Scientist: The target is a UspA domain-containing protein from Eubacteriales, possibly just one domain of it. The site is a helical face and its neighbouring loops, and the binder is a nanobody, numbered sequentially along its chain.

Target: MNQPSVVVCVTDQQSCVRLIHEGSRISVENSLPLYVLSVVPLKVAPRSCGEALEYLFSASREAGAEMTVFYHCDVLSTALSFIHKRNAAHVVLGQGSTADSSFIKGMMEGCGASIHVVDKNGSKTDYPTSARLDYNRGA

Starting nanobody: QVQLVESGGGLVQAGGSLRLSCAASGITVGNLNMAWYRQDPGKQRALVARITTFGSIYYDDSVKGRFTISRDNAKNTVHLQMNSLKPEDTAVYYCNAFDARTGENYWGQGTQVTVSS

Modelled complex:
Amino acid sequence: MNQPSVVVCVTDQQSCVRLIHEGSRISVENSLPLYVLSVVPLKVAPRSCGEALEYLFSASREAGAEMTVFYHCDVLSTALSFIHKRNAAHVVLGQGSTADSSFIKGMMEGCGASIHVVDKNGSKTDYPTSARLDYNRGA
Amino acid sequence: QVQLVESGGGLVQAGGSLRLSCAASGITVGNLNMAWYRQDPGKQRALVARITTFGSIYYDDSVKGRFTISRDNAKNTVHLQMNSLKPEDTAVYYCNAFDARTGENYWGQGTQVTVSS
Repeated sequence: MNQPSVVVCVTDQQSCVRLIHEGSRISVENSLPLYVLSVVPLKVAPRSCGEALEYLFSASREAGAEMTVFYHCDVLSTALSFIHKRNAAHVVLGQGSTADSSFIKGMMEGCGASIHVVDKNGSKTDYPTSARLDYNRGA
Repeated sequence: QVQLVESGGGLVQAGGSLRLSCAASGITVGNLNMAWYRQDPGKQRALVARITTFGSIYYDDSVKGRFTISRDNAKNTVHLQMNSLKPEDTAVYYCNAFDARTGENYWGQGTQVTVSS
């Protein structure tokens, strides 16, 4: 898939709806398709997380996005594989209750997308790619 | 096939009002991010107002308090109520629909708004 995209990484918490809304804003502003991803660790049996995922699925549909859920033991690797497959130019992550700093660092090291971090208070920190790809070599 | 048709533009004196309408076919306005843009001669189109699929509304600072975007799902239309018009509001106004599932934009042909002093 050659078209750049926006990917929102959520956990199984309803509070992640704020991340979906930020992803929607970026999607609209850049005219890019929007995807929502949740990777649930295998050792977390999902019975108690089902209500949160259903809520986030509904919020994703309202934002015009499809939500994908994987159950996998390697959360970061699975997320990076999805991000690559969707050619993400922008990735939205939570900080604090939705994602920790090691996950954010792994994402910044593992992909060339601009990383947008939203904390529980709604404050945004943007990490643009530090290197431009050689995409503009004739322009 | 998607079609957006604007109407309601015209000539009006400063301080007056106009109501722009965007009739959509081939899409459902409630399922897409709908917006009004304006274009000045020799310039790029600029966002005036947006209403998202989940109902959030954005206005450019220059029109806040004077313009209101709304959506009528029953008639599959989007409107821009333009009050307290100023000569600097003179432009061609375009309806836009953005589909976040595909990344596609759809545009109408535009309607001229001219505000005389």

Colleague: Every structure and binding outcome here is computed, with no laboratory measurement. Each round mutates the reference, meaning the best design so far.

Scientist: What's the predicted effect of R50K/F98Y on binding?

Colleague: Strongly negative. The binder's R50, in CDR2, rests against target V28, while F98 in CDR3 covers target S27, V28, S31 and L32. The variant has no reliable placement. Either the shorter lysine or tyrosine's added hydroxyl could be responsible.

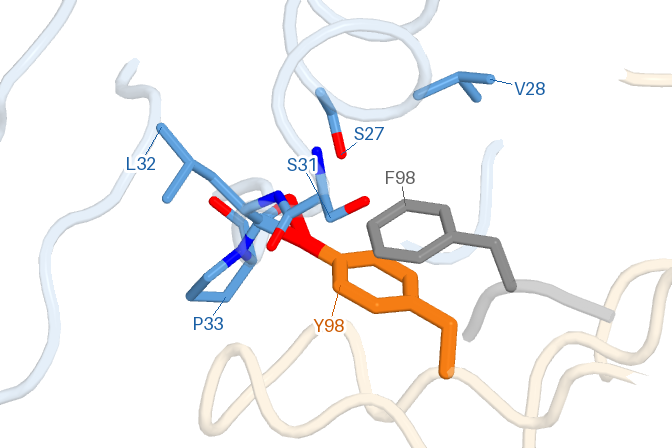
F98Y near target S27, V28, S31 and L32, with the old side chain gray, the new one orange and target residues blue. Dashes in these pictures mark polar contacts in a single prediction; some don't hold up in repeat predictions, and the text doesn't count them.

Scientist: Does G103F improve predicted affinity?

Colleague: No, it drops sharply. This CDR3 glycine only grazes target Q3, S31, L32 and P33, and the mutant cannot be docked with confidence. A ring may crowd that spot, or the loop may need glycine's flexibility.

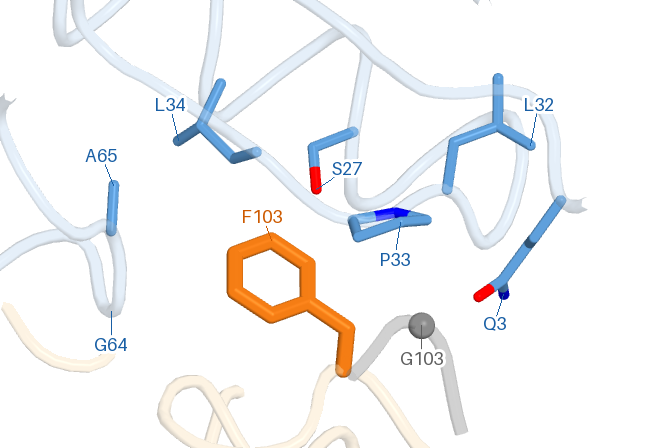
G103F overlaid on the reference pose, near target Q3, L32 and P33.

Scientist: How would you categorise N33G?

Colleague: Strongly affinity-reducing, by prediction. N33 in CDR1 lies against target V28. Glycine removes that side chain and no clear binding mode remains, suggesting that asparagine's fit matters.

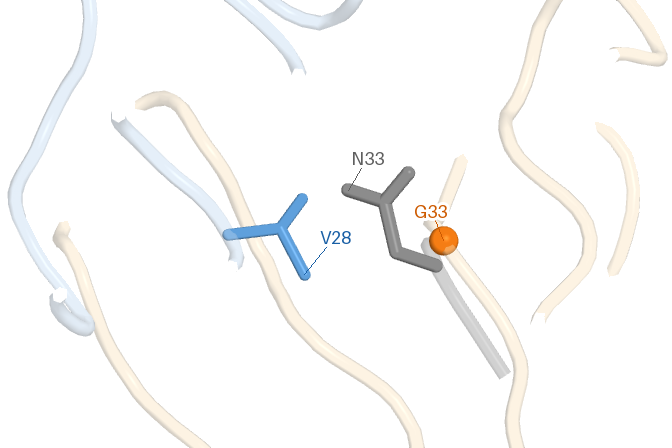
N33G beside target V28.

Scientist: Does E104V reduce predicted binding?

Colleague: No, it increases it, and V104 joins the reference. Neither residue at this CDR3 position touches the target consistently, so contacts don't explain the gain. Losing a negative charge or altering the loop's shape might.

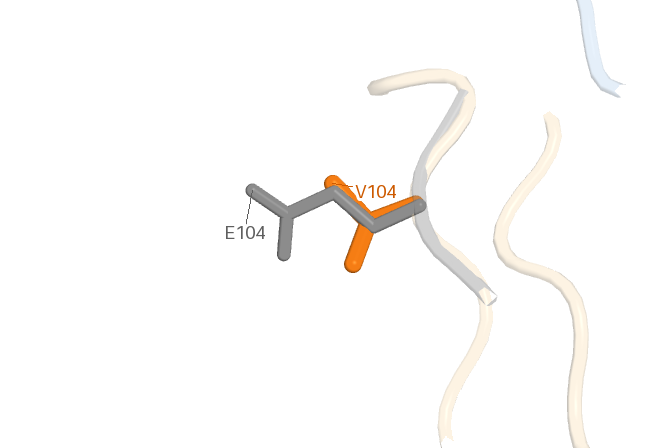
E104V, with no target residue close enough to draw.

Scientist: What effect is expected from R50K/F98L?

Colleague: A large negative one. R50's contact with target V28 and F98's with S27, V28 and S31 give way to an uncertain pose. Leucine is hydrophobic but lacks the flat ring, though R50K again prevents separating the causes.

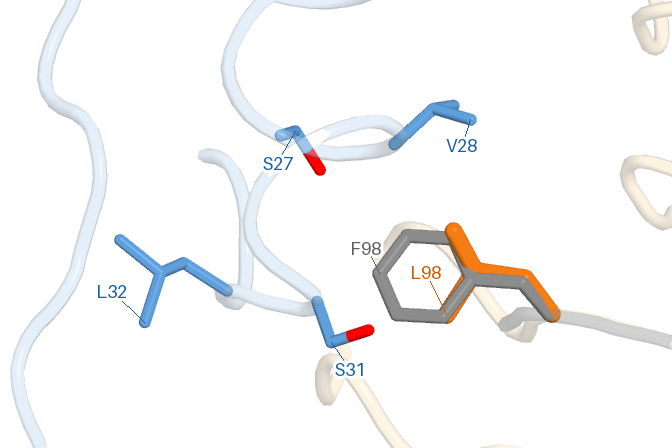
F98L superimposed on the reference pose, by target S27, V28, S31 and L32.

Scientist: Is A100M predicted to improve affinity?

Colleague: No, it falls steeply. A100 in CDR3 makes a backbone-to-backbone hydrogen bond with target L34 and nestles against G64. Methionine yields no dependable complex, probably because so close an approach leaves little room.

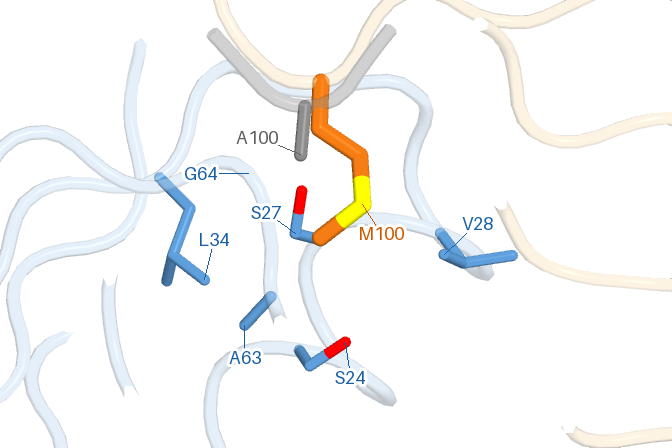
A100M near target L34, A63 and G64.

Scientist: Which category does T53L/F54T fall into?

Colleague: Its predicted affinity is greatly reduced. In CDR2, T53 hydrogen-bonds to the backbone of target E62, and F54 lies against target H21, S24, E62 and A63. The pair removes a hydroxyl from one position and a ring from the other. Either loss could explain the unresolved pose.

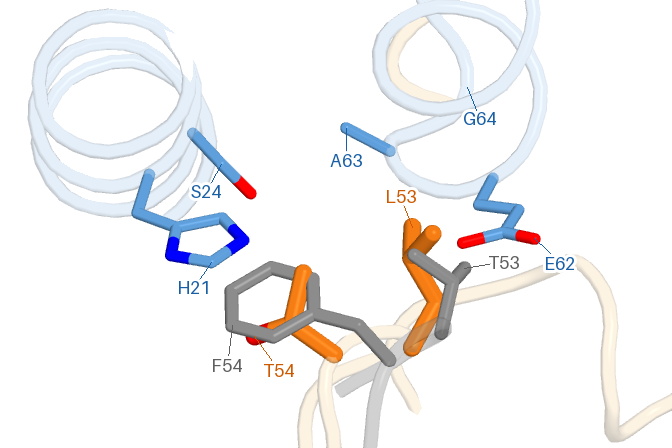
T53L/F54T near target H21, S24, E62 and A63.

Scientist: Does N105D reduce binding in the model?

Colleague: Yes, greatly. N105 in CDR3 hydrogen-bonds to target S31, and the mutant has no convincing pose. Aspartate is similar in size but charged, and its side chain cannot donate a hydrogen bond, which may be what S31 needs.

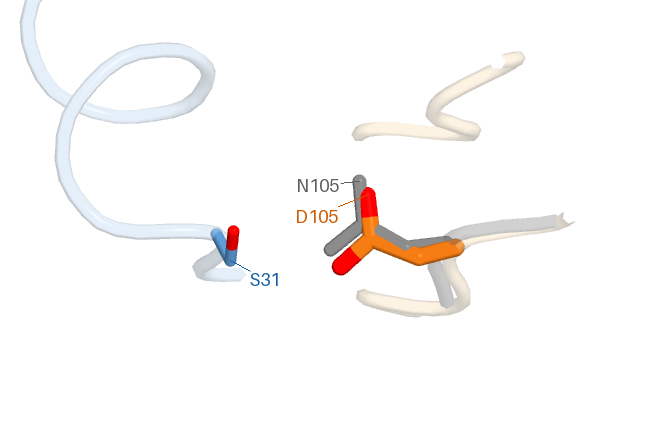
N105D overlaid on the reference pose, beside target S31.

Scientist: What's the computed effect of R50I?

Colleague: Very negative. Isoleucine might seem a natural partner for target V28, which R50 touches, yet the binder's placement becomes uncertain. Arginine's reach or charge apparently supplies something a short, branched hydrophobe cannot.

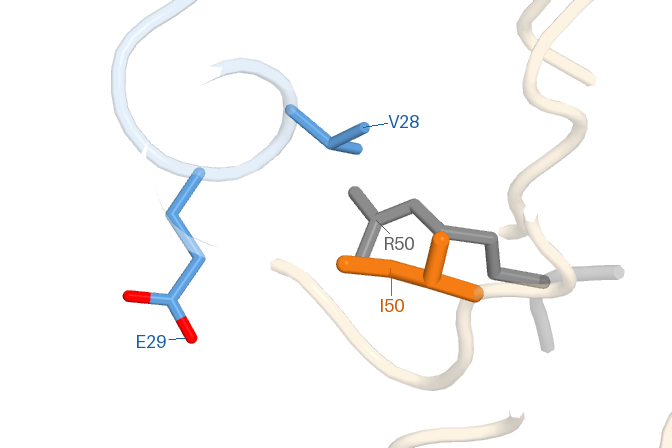
R50I near target V28 and E29.

Scientist: Can you tell me whether S56D/T102N improves affinity?

Colleague: Yes, predicted affinity improves, and both mutations are kept. In CDR3, T102 only brushes target Q3 and P33, whereas N102 makes a backbone hydrogen bond to Q3, as T102 does in the starting design. Position 56 in CDR2 has no consistent contact before or after. Neither mutation can take sole credit.

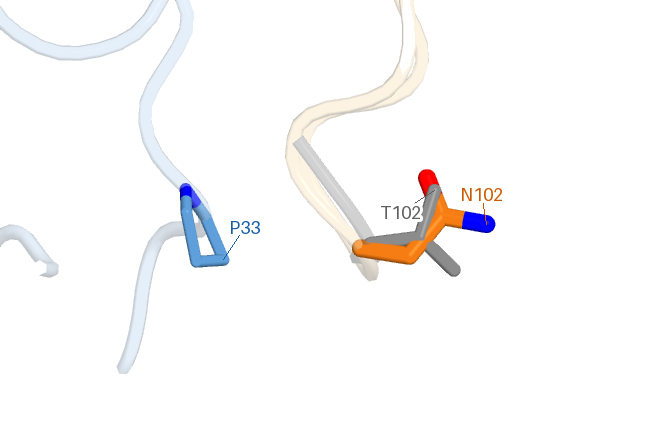
T102N beside target P33.

Scientist: How would you classify Y58F/A100L?

Colleague: Heavily affinity-reducing in the prediction, with no trustworthy pose. Y58 in CDR2 has no stable target contact, while A100 sits tight against target L34 and G64. Crowding by leucine would echo A100M, but losing Y58's hydroxyl may also contribute.

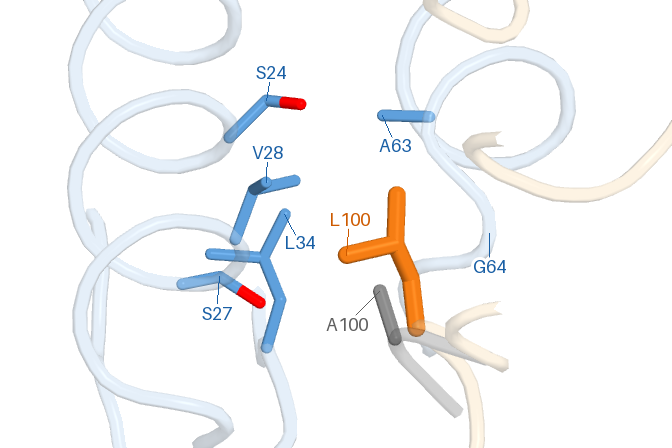
A100L superimposed on the reference pose, near target L34, A63 and G64.

Scientist: Does F54Y/F98L weaken predicted binding?

Colleague: Yes, severely. In the reference, F54 meets target H21, E62 and A63, and F98 meets S27, V28 and S31. The variant has no well-defined pose. F98L is in a second losing pair, making it a suspect, though tyrosine's hydroxyl could also fit poorly.

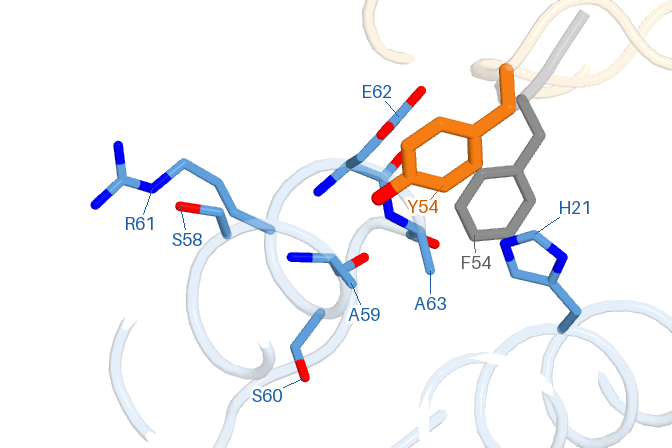
F54Y overlaid on the reference pose, near target H21, E62 and A63.

Scientist: And the predicted effect of Y58K?

Colleague: Positive, so it becomes the reference. Where tyrosine has no lasting contact, lysine forms a salt bridge with target E29. The binder's D56 also pairs with target R25, and F54 shifts from E62 and A63 onto R25. Matching the helix's opposite charges plausibly explains the gain.

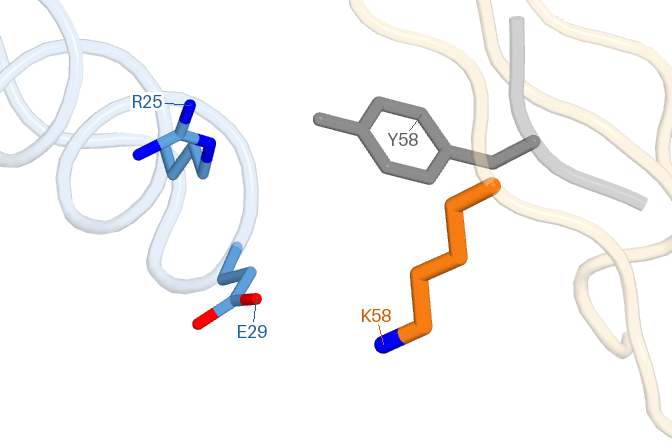
Y58K with target R25 and E29.

Scientist: Does N33M/N102S raise predicted affinity?

Colleague: No, it drops a long way, and the docking is unreliable. N33 touches target V28, while N102 now just skims Q3 and P33. Methionine may fit worse than the compact, polar asparagine, but serine's share is unknown.

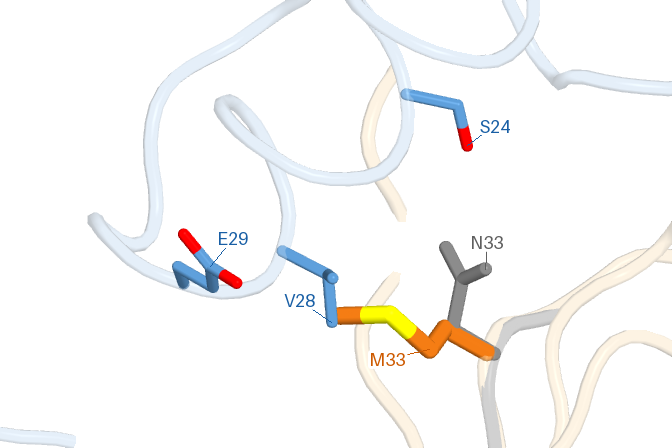
N33M superimposed on the reference pose, near target S24, V28 and E29.

Scientist: What category is predicted for F98N?

Colleague: Affinity-reducing, by a wide margin. A small amide replaces the ring spanning target S27, V28, S31 and L32, and no credible pose remains. This single mutation isolates F98, whose broad nonpolar face probably anchors CDR3.

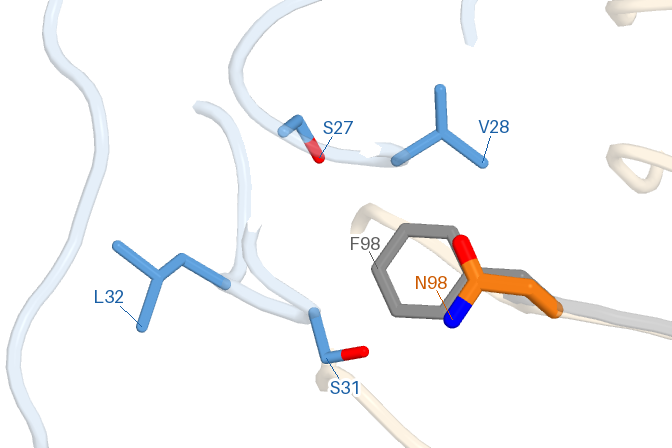
F98N overlaid on the reference pose, by target S27, V28, S31 and L32.

Scientist: Is D56E/F98G expected to reduce binding?

Colleague: Yes, drastically, leaving the complex ill-defined. Glutamate keeps the charge that pairs D56 with target R25 but is longer. Glycine strips away F98's packing on the helix. Given F98N, that loss could suffice, so E56 cannot be judged.

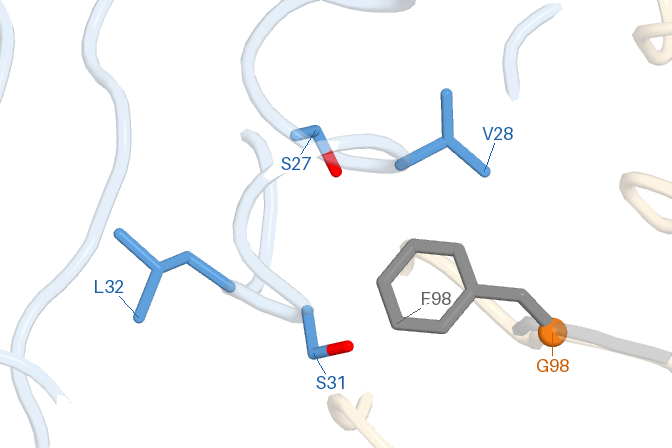
F98G superimposed on the reference pose, by target S27, V28, S31 and L32.

Scientist: What does N33F/G103F do to modelled binding?

Colleague: The effect is strongly negative, with no secure placement. One ring replaces N33 beside target V28, and another goes where G103 passes lightly over Q3, S31, L32 and P33. G103F is already damaging alone, so this says little about F33.

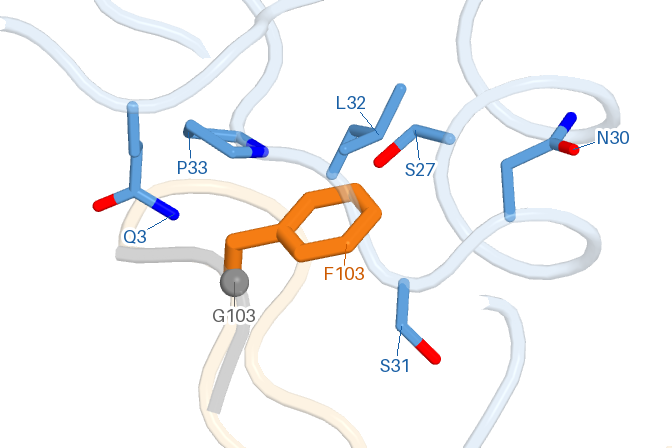
G103F overlaid on the reference pose, near target Q3, S31, L32 and P33.

Scientist: Which design is best overall?

Colleague: The one carrying S56D/Y58K/T102N/E104V. It is predicted to bind far better than the start, with a confidently modelled interface.

Final nanobody: QVQLVESGGGLVQAGGSLRLSCAASGITVGNLNMAWYRQDPGKQRALVARITTFGDIKYDDSVKGRFTISRDNAKNTVHLQMNSLKPEDTAVYYCNAFDARNGVNYWGQGTQVTVSS

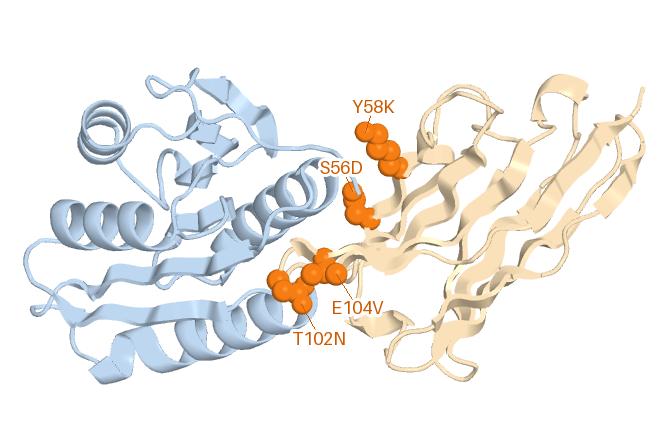
The final complex, with the target pale blue, the binder pale orange and side chains differing from the start as orange spheres.

Scientist: What does this target want from a binder?

Colleague: The predictions favor covering target V28 with the binder's N33, R50 and aromatic F98, and placing complementary charges alongside: D56 for target R25, and K58 and R50 for target E29. They retain the F54 ring against target H21, S24 and R25, and the T53 hydrogen bond to target E62's backbone, although those positions only change in paired mutations.

In CDR3, they favor a small A100, which with R101 bonds backbone to backbone with target L34 and G64, and a neutral N105 for target S31. They also favor valine over glutamate at 104, for unclear reasons. They argue against bulk at 100 or 103, a negative charge at 105, and stripping away N33's side chain, R50's long charged arm or F98's ring.